The target is a TIGR01244 family phosphatase from Hyphomicrobiales, possibly a single domain of the full protein.

Target sequence: MFFFRGSKPSIRKIDDRCSISGQIGVDDVKAIAEAGFKAIVCSRPDNEQSGQPAFADIAREARKHGLAAAHIPVSGFLTQSQAMRFRETMDAVDGPVLVYCLSGARAASLYSTYRK

Starting binder, a nanobody: QVQLQESGGGLVQAGGSLRLSCAASGGTSDINAMAWFRQAPGKAREFAAGIRFDDGSTDYEDSVKGRFTISRDNAKNTMYLQMNSLKPEDTAVYYCAASSIYLGPTLSPPKQYNYWGKGTQVTVSS

Computed backbone of the complex, before any changes:
């Protein structure tokens, strides 16, 4: 269960490698690290909405807590390049990964290109 | 499809210096960190030096600290390793590596680098 002030995104576990969520904030990163995640992947382009946390701020906070981060923004149908970048990212990380976007839908689509 | 090409290797006498270069091409806007690894004959590939692109921070393996300096030229997408006070134990194939990931606090694990060059030989003779 992941707690998030202002909105209460559910973290949905897909398998041992991947969990999915909606938008997270900088203040959520410590709890994500403490839950055992090793990386955060953002599939949401910056500046989609007013007040959206910038990926760079999430990534900077992630490093403070021992996490890697990656930005694979998706704004339409998935491209082969995005799927390849996602595979490379997952292969470079040892352990469970949180993949997020606004609602989690794009994140789930990205993970489906990796999962067999 | 980032491609990495090392250059600058060669034979040098102990106490000498070499400067290695690594030129990156293809998709280079996605590179967020680069590093040099080295592999002596019969040994595992080991981290020598790394640099993060977002804040310029660097890290070095203890045995090269103070003798090696990693740097980069943003305009040329090129990373360098200045190696001073070389010792015979520095003899190895030196590999350039790059990562598309914003790396955590440690630069040394090789798994987190998803692009690799073919290596350049450095031989330090007594």
């Amino acid at each position: 269960m992941f707690f998030f002030r202002g909105s209460k995104p559910s973290i949905r576990k897909i398998d041992d490698r991947c969990s999915i969520s909606g938008q997270i904030g900088v203040d959520d990163v410590k709890a994500i690290a403490e839950a055992g995640f090793k990386a955060i992947v953002c599939s949401r382009p910056d500046n989609e909405q007013s007040g959206q946390p910038a990926f760079a701020d999430i990534a900077r906070e992630a490093r403070k807590h021992g996490l890697a981060a990656a930005h694979i923004p998706v704004s339409g149908f998935l491209t082969q390049s995005q799927a390849m970048r996602f595979r490379e990212t997952m292969d470079a990380v040892d352990g469970p990964v949180l993949v997020y976007c606004l609602s989690g839908a794009r994140a789930a689509s990205l993970y489906s290109t990796y999962r067999k | 499809q980032v491609q990495l090409q090392e250059s600058g290797g060669g034979l040098v006498q102990a106490g000498g210096s070499l400067r290695l270069s690594c030129a990156a091409s293809g998709g280079t806007s996605d590179i967020n960190a680069m590093a040099w690894f080295r592999q002596a004959p019969g040994k595992a590939r080991e981290f020598a030096a790394g640099i993060r692109f977002d804040d310029g921070s660097t890290d070095y393996e203890d045995s090269v600290k103070g003798r090696f300096t990693i740097s980069r030229d943003n305009a040329k997408n090129t990373m360098y390793l200045q190696m001073n006070s070389l010792k015979p134990e520095d003899t190895a194939v030196y590999y350039c590596a790059a990562s598309s990931i914003y790396l955590g606090p440690t630069l040394s694990p090789p798994k987190q680098y998803n692009y690799w060059g073919k290596g350049t030989q450095v031989t330090v003779s007594s």

The site spans a helical stretch with F55, A56, A59 and R63, a loop and strand running from G66 to A69, and a helix bearing R85, E88, T89 and A92, with D94 just beyond. The nanobody meets it mainly through CDR3, while D54 and D55 of its CDR2 form salt bridges with the target's R63. Numbering is sequential along each chain, not an antibody scheme.

All the structures and binding outcomes here are computed, and none is measured. Each variant is built on the best design so far, called the reference, and compared with it.

The binder's Y115, in CDR3, lies against the target's E88 and hydrogen-bonds to it. Is the Y115→V variant a tighter or a looser binder than the reference? Neither: its predicted affinity is about the same, so the reference stays. Valine makes no lasting contact with the target, which suggests that the tyrosine's hydrogen bond is worth little here.

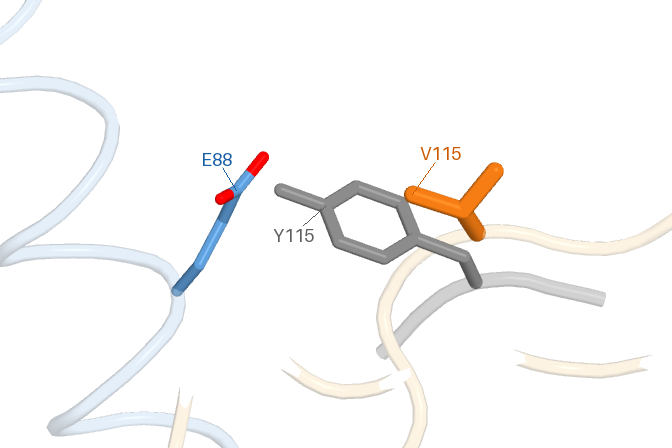
Y115→V beside the target's E88, with the old side chain in gray, the new one in orange and target residues in blue. The close-ups each come from a single predicted structure, whose polar contacts are dashed; only those that persist from model to model count as bonds in the text.

Nearby in CDR3, Q112 only grazes the target's A92. Does Q112→W compromise binding? Yes, predicted binding is severely compromised, and the change is dropped. The nanobody can no longer be placed reliably on the target. So faint a contact does not explain this; perhaps the glutamine helps the loop hold its shape.

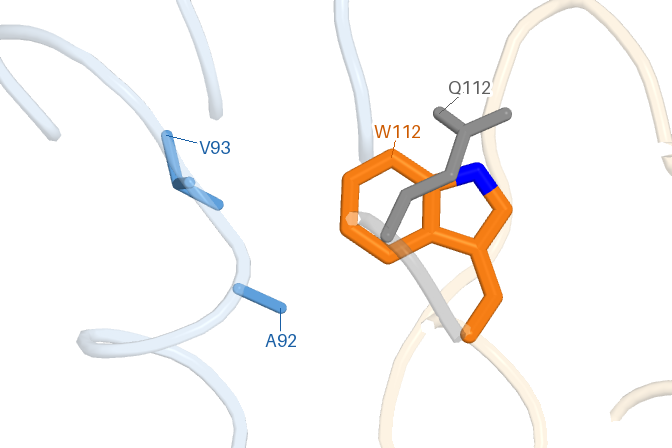
Q112→W with the target's A92 and V93.

Like Q112 at A92, the binder's N114 just brushes the target, in its case at E88. Should we worry that Q112→R with N114→K might wreck binding? Yes, binding is predicted to worsen greatly, and neither change is kept. No convincing complex emerges. Positive charges might seem suited to the acidic E88 and D94, but nearby opposite charge is evidently no guarantee. We cannot tell which change does the harm.

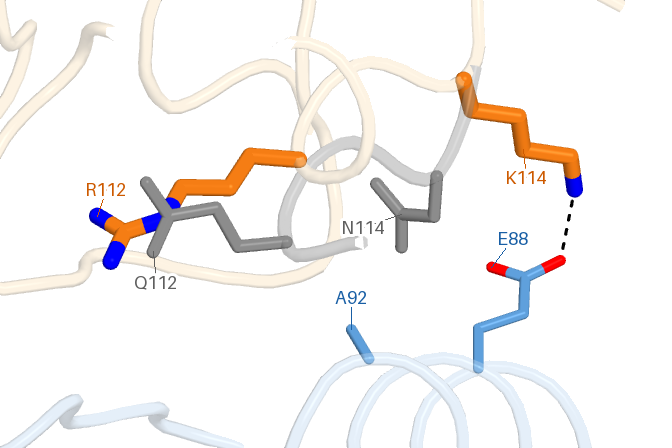
N114→K and Q112→R with the target's E88 and A92.

The binder's T28, in CDR1, has no regular contact with the target, and Q112 has only its light touch on A92. Will the target be bound less tightly after T28→I and Q112→K? Yes, far less tightly in the prediction, so we discard both. Again the binding position is uncertain. The shared feature of these setbacks is the loss of Q112, although T28→I may contribute here.

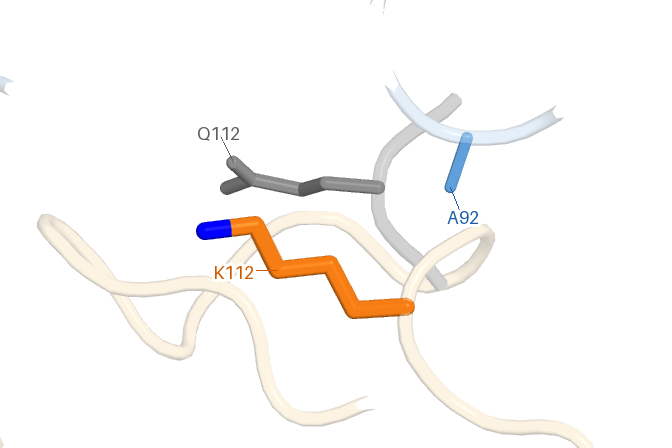
Q112→K with the target's A92.

In CDR3, Y102 rests its ring on the target's F55, A59 and A69, and its backbone hydrogen-bonds to that of A69. The binder's P105 sits against G66, and Q112 skims A92. Does combining Y102→P, P105→R and Q112→N compromise recognition? Yes, predicted recognition suffers badly, with no dependable placement, and the reference stands. Proline has neither an aromatic ring nor a backbone NH, so it could disturb both roles of Y102. But Q112 is also gone, and the blame cannot be divided.

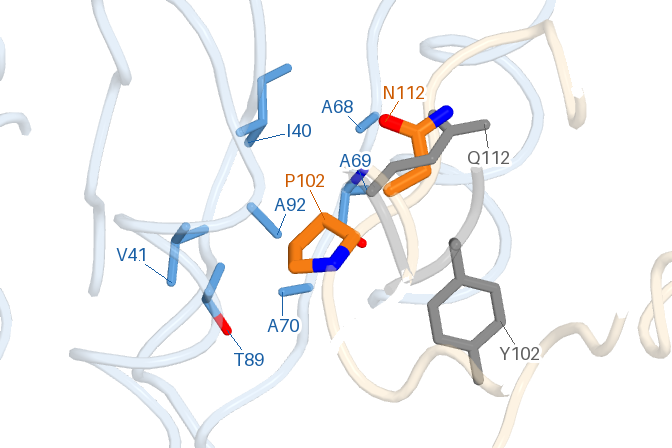
Y102→P and Q112→N laid onto the reference's pose, with the target's I40, V41, A68, A69, A70, T89 and A92.

Now take Y102 alone, with its ring on F55, A59 and A69 and its backbone bond to A69. Does Y102→Q make a tighter or a looser binder? A looser one, as modelled, and it is set aside. Glutamine keeps the backbone bond but gives up the packing, and the neighbouring L103 loses its backbone hydrogen bond to the target's R63. A slim polar side chain is probably a poor cover for this nonpolar patch.

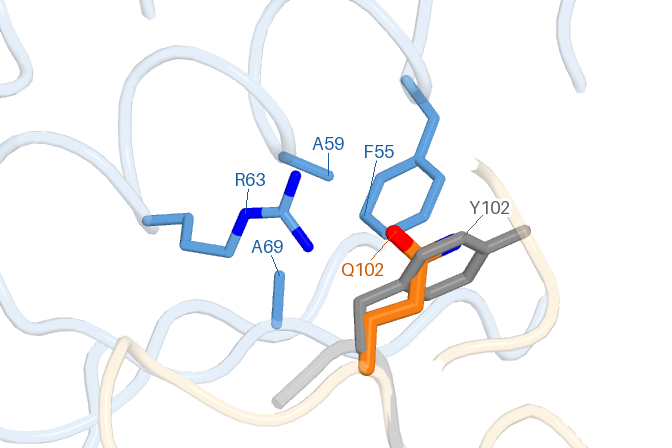
Y102→Q with the target's F55, A59, R63 and A69.

The binder's L103 makes that backbone bond to R63, while N114 hardly reaches E88. Do L103→M and N114→I together compromise binding? They don't; they are predicted to strengthen it greatly, and this variant becomes the reference. M103 only brushes the target's R63 and L67, without the hydrogen bond, whereas I114 settles against E88. Glutamate has a nonpolar stem that isoleucine can cover, which may account for the gain, though neither change is tested alone.

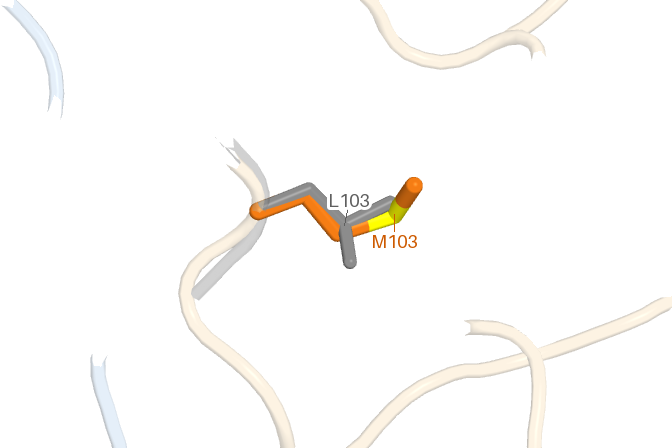
L103→M, with no target residue near enough to be drawn.

In this new reference, P105 still lies against the target's G66. Is there reason to fear P105→V? Yes, binding is predicted to worsen, so proline stays. Valine scarcely meets G66, and over in CDR1, D30 loses its packing on the target's R85. Possibly a short side chain branched next to the backbone sits awkwardly here and shifts the whole nanobody a little.

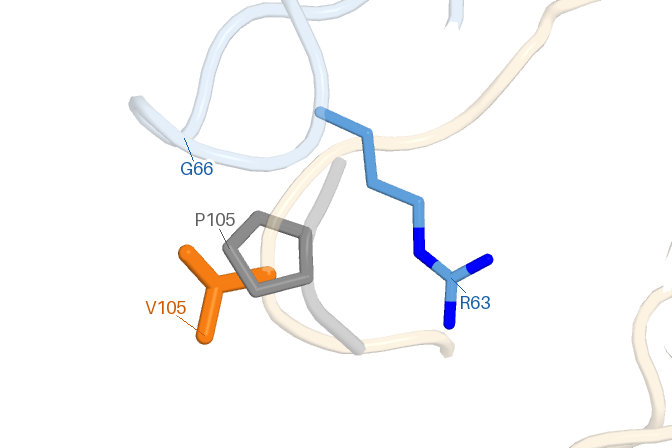
P105→V with the target's R63 and G66.

Return to Y102, which covers the nonpolar patch around A59 and A69 and pairs with the A69 backbone. Will the target be held less tightly after Y102→L? Yes, the prediction is for a much weaker hold, and the change is rejected. No trustworthy arrangement of the complex is found. Being hydrophobic is apparently not enough: taken with the glutamine result, this points to a need for a broad, flat ring.

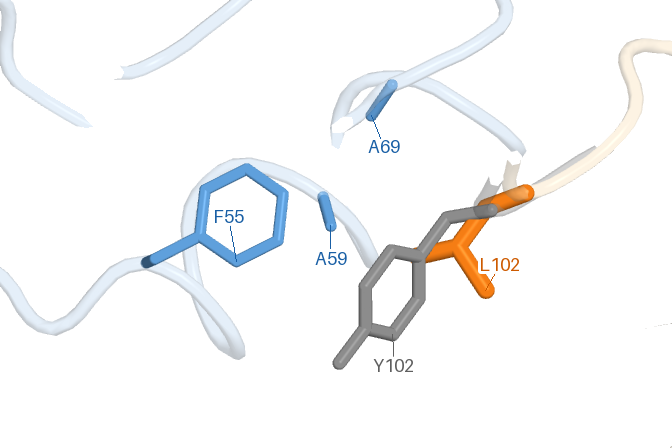
Y102→L with the target's F55, A59 and A69.

By now the binder's Y115 makes only glancing contact with E88. Does Y115→F compromise recognition? No, predicted recognition is essentially unaffected, and the reference is retained. Phenylalanine has no persistent target contact, and D30 comes away from R85 without evident cost. As with valine, the tyrosine's hydroxyl seems dispensable.

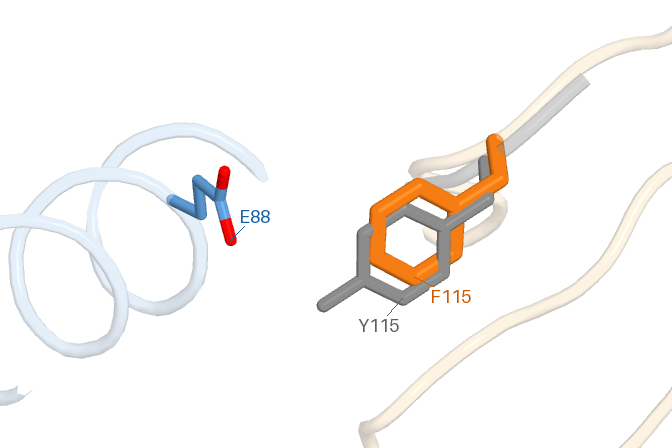
Y115→F with the target's E88.

The small S100 in CDR3 barely reaches the target's R85. Is the S100→W variant tighter or looser? Tighter, by prediction, and it takes over as the reference. Tryptophan packs against the target's A70, I72 and R85 and hydrogen-bonds to E88. Elsewhere in the binder, Q112 closes onto A92 while I101 loses its packing on T89. The large ring probably fills space that serine leaves empty, with its NH offering a partner to a polar neighbour.

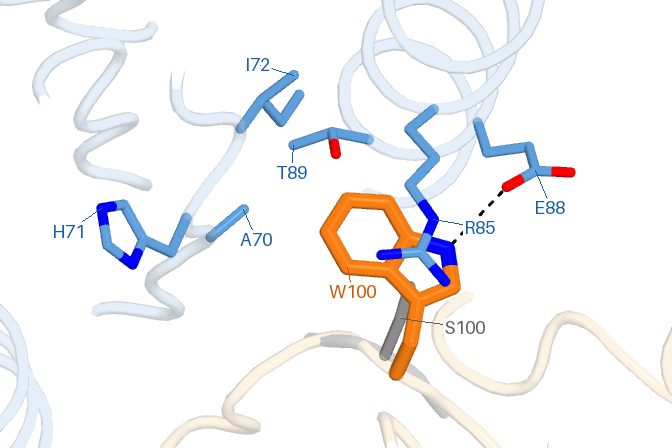
S100→W with the target's A70, H71, I72, R85, E88 and T89.

In the current reference, Y102 lies on A59 and A69 with its backbone bond intact, P105 rests on G66, and Y115 grazes R85. Do Y102→W, P105→L and Y115→R together compromise binding? No, they strengthen it in the model, and all three enter the reference. W102 spreads over the target's F55, A56, A59 and A69 and keeps the backbone bond. L105 maintains the contact with G66, and R115 forms a salt bridge with E88. Meanwhile W100 leaves A70 and I72, packs on E88 and moves its hydrogen bond from E88 to T89. The wider ring and the new charge pair are both plausible gains, but the credit belongs to the set.

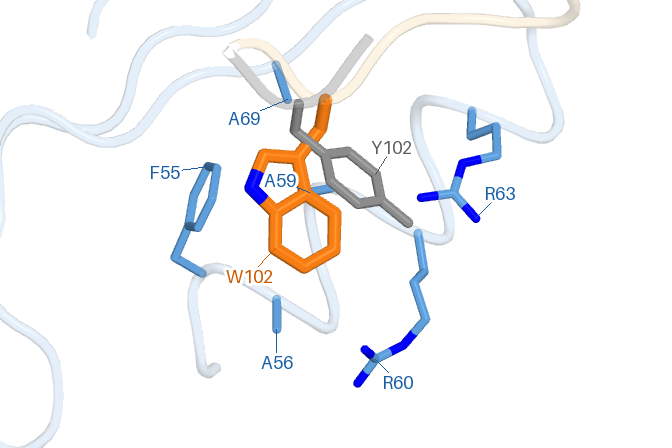
Y102→W with the target's F55, A56, A59, R60, R63 and A69.

The binder's R52, in CDR2, presses against the target's R63 despite their like charges. W100 lies on R85 and E88 and hydrogen-bonds to T89. Should R52→H with W100→R worry us? Yes, predicted binding falls sharply, and both are abandoned. The complex has no well-defined arrangement. Trading the ring for a positive charge beside R85 is a likely cause, though R52 may also matter more than its charge suggests.

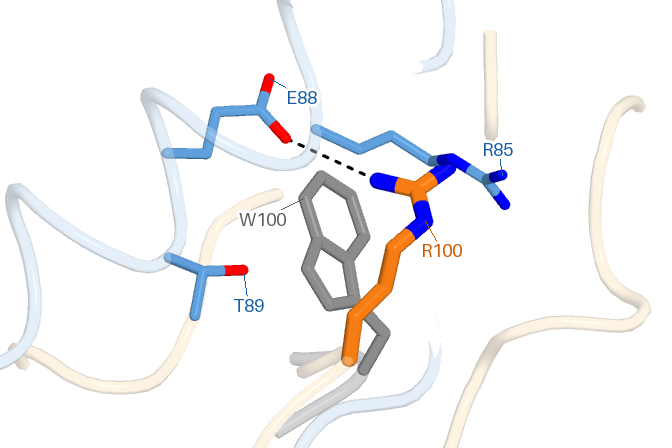
W100→R with the target's R85, E88 and T89.

Here the binder's D30 packs against R85 and forms a salt bridge with it, I101 is back on T89, and I114 sits on E88. Will the target be bound less tightly after D30→I, I101→L and I114→L? Yes, less tightly as computed, so none is carried forward. I30 still packs on R85 but cannot pair with its charge. L101 merely skims A68, A69, T89, A92 and V93, and L114 does the same at E88 and A92. M103 gains a backbone bond to R63, apparently too little to compensate. The lost salt bridge, the looser fit of the leucines, or both could be responsible.

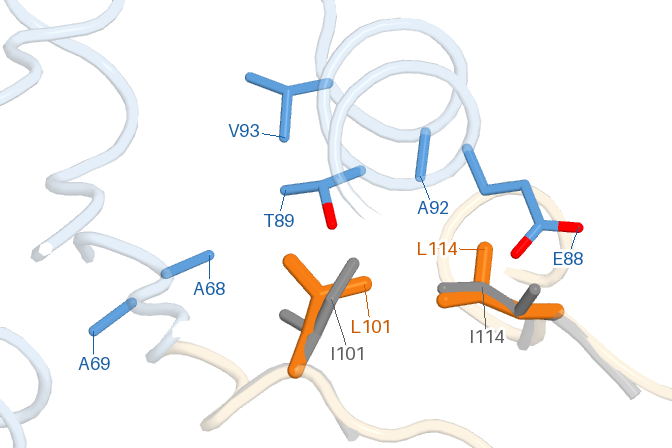
I101→L and I114→L with the target's A68, A69, E88, T89, A92 and V93.

The binder's L105 rests against G66 in the target's loop. Does L105→Y compromise recognition? No, recognition is predicted to be much the same, and leucine remains. Tyrosine reaches H65 as well as G66, and the binder's K111 adds packing on D94. These extra contacts bring no clear benefit, perhaps because they lie at the exposed rim of the site.

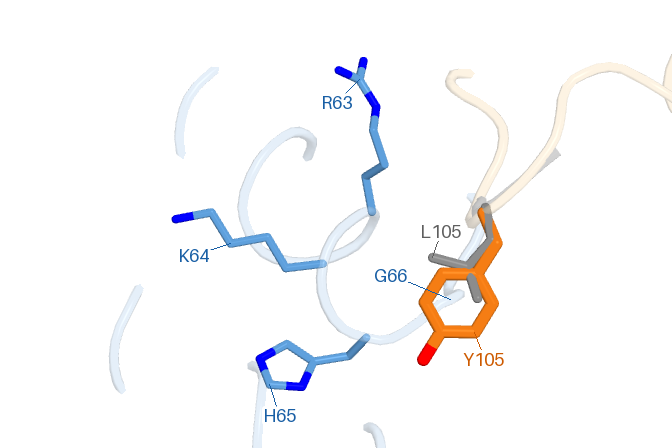
L105→Y with the target's R63, K64, H65 and G66.

The best design overall therefore carries S100→W, Y102→W, L103→M, P105→L, N114→I and Y115→R, all in CDR3. It is predicted to bind far better than the starting nanobody, with a confidently modelled interface.

Final sequence: QVQLQESGGGLVQAGGSLRLSCAASGGTSDINAMAWFRQAPGKAREFAAGIRFDDGSTDYEDSVKGRFTISRDNAKNTMYLQMNSLKPEDTAVYYCAASWIWMGLTLSPPKQYIRWGKGTQVTVSS

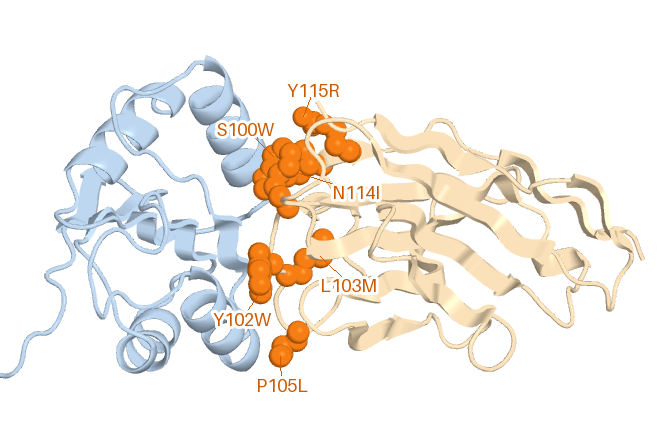
The whole final complex, with the target in pale blue, the binder in pale orange and side chains that differ from the start as orange spheres.

So what does this target want from a binder? The predictions favor a large aromatic residue at binder position 102, covering the patch from F55 to A69 and pairing with the A69 backbone, and a tryptophan at 100 against R85, E88 and T89. The best design backs these with isoleucines at 101 and 114, on T89 and E88. It also has charge pairs around the site: the binder's D30 with R85, D54 and D55 with R63, K111 with D94, and R115 with E88, although none is tested alone. Position 115 tolerates varied side chains, and 105 accepts leucine or tyrosine about equally.

The predictions argue against glutamine or leucine at 102 and valine at 105, and, from combined changes only, against proline at 102 or arginine at 100. They also favor leaving Q112 alone: its contact with the target is slight, yet every variant that replaces it is predicted to bind far worse.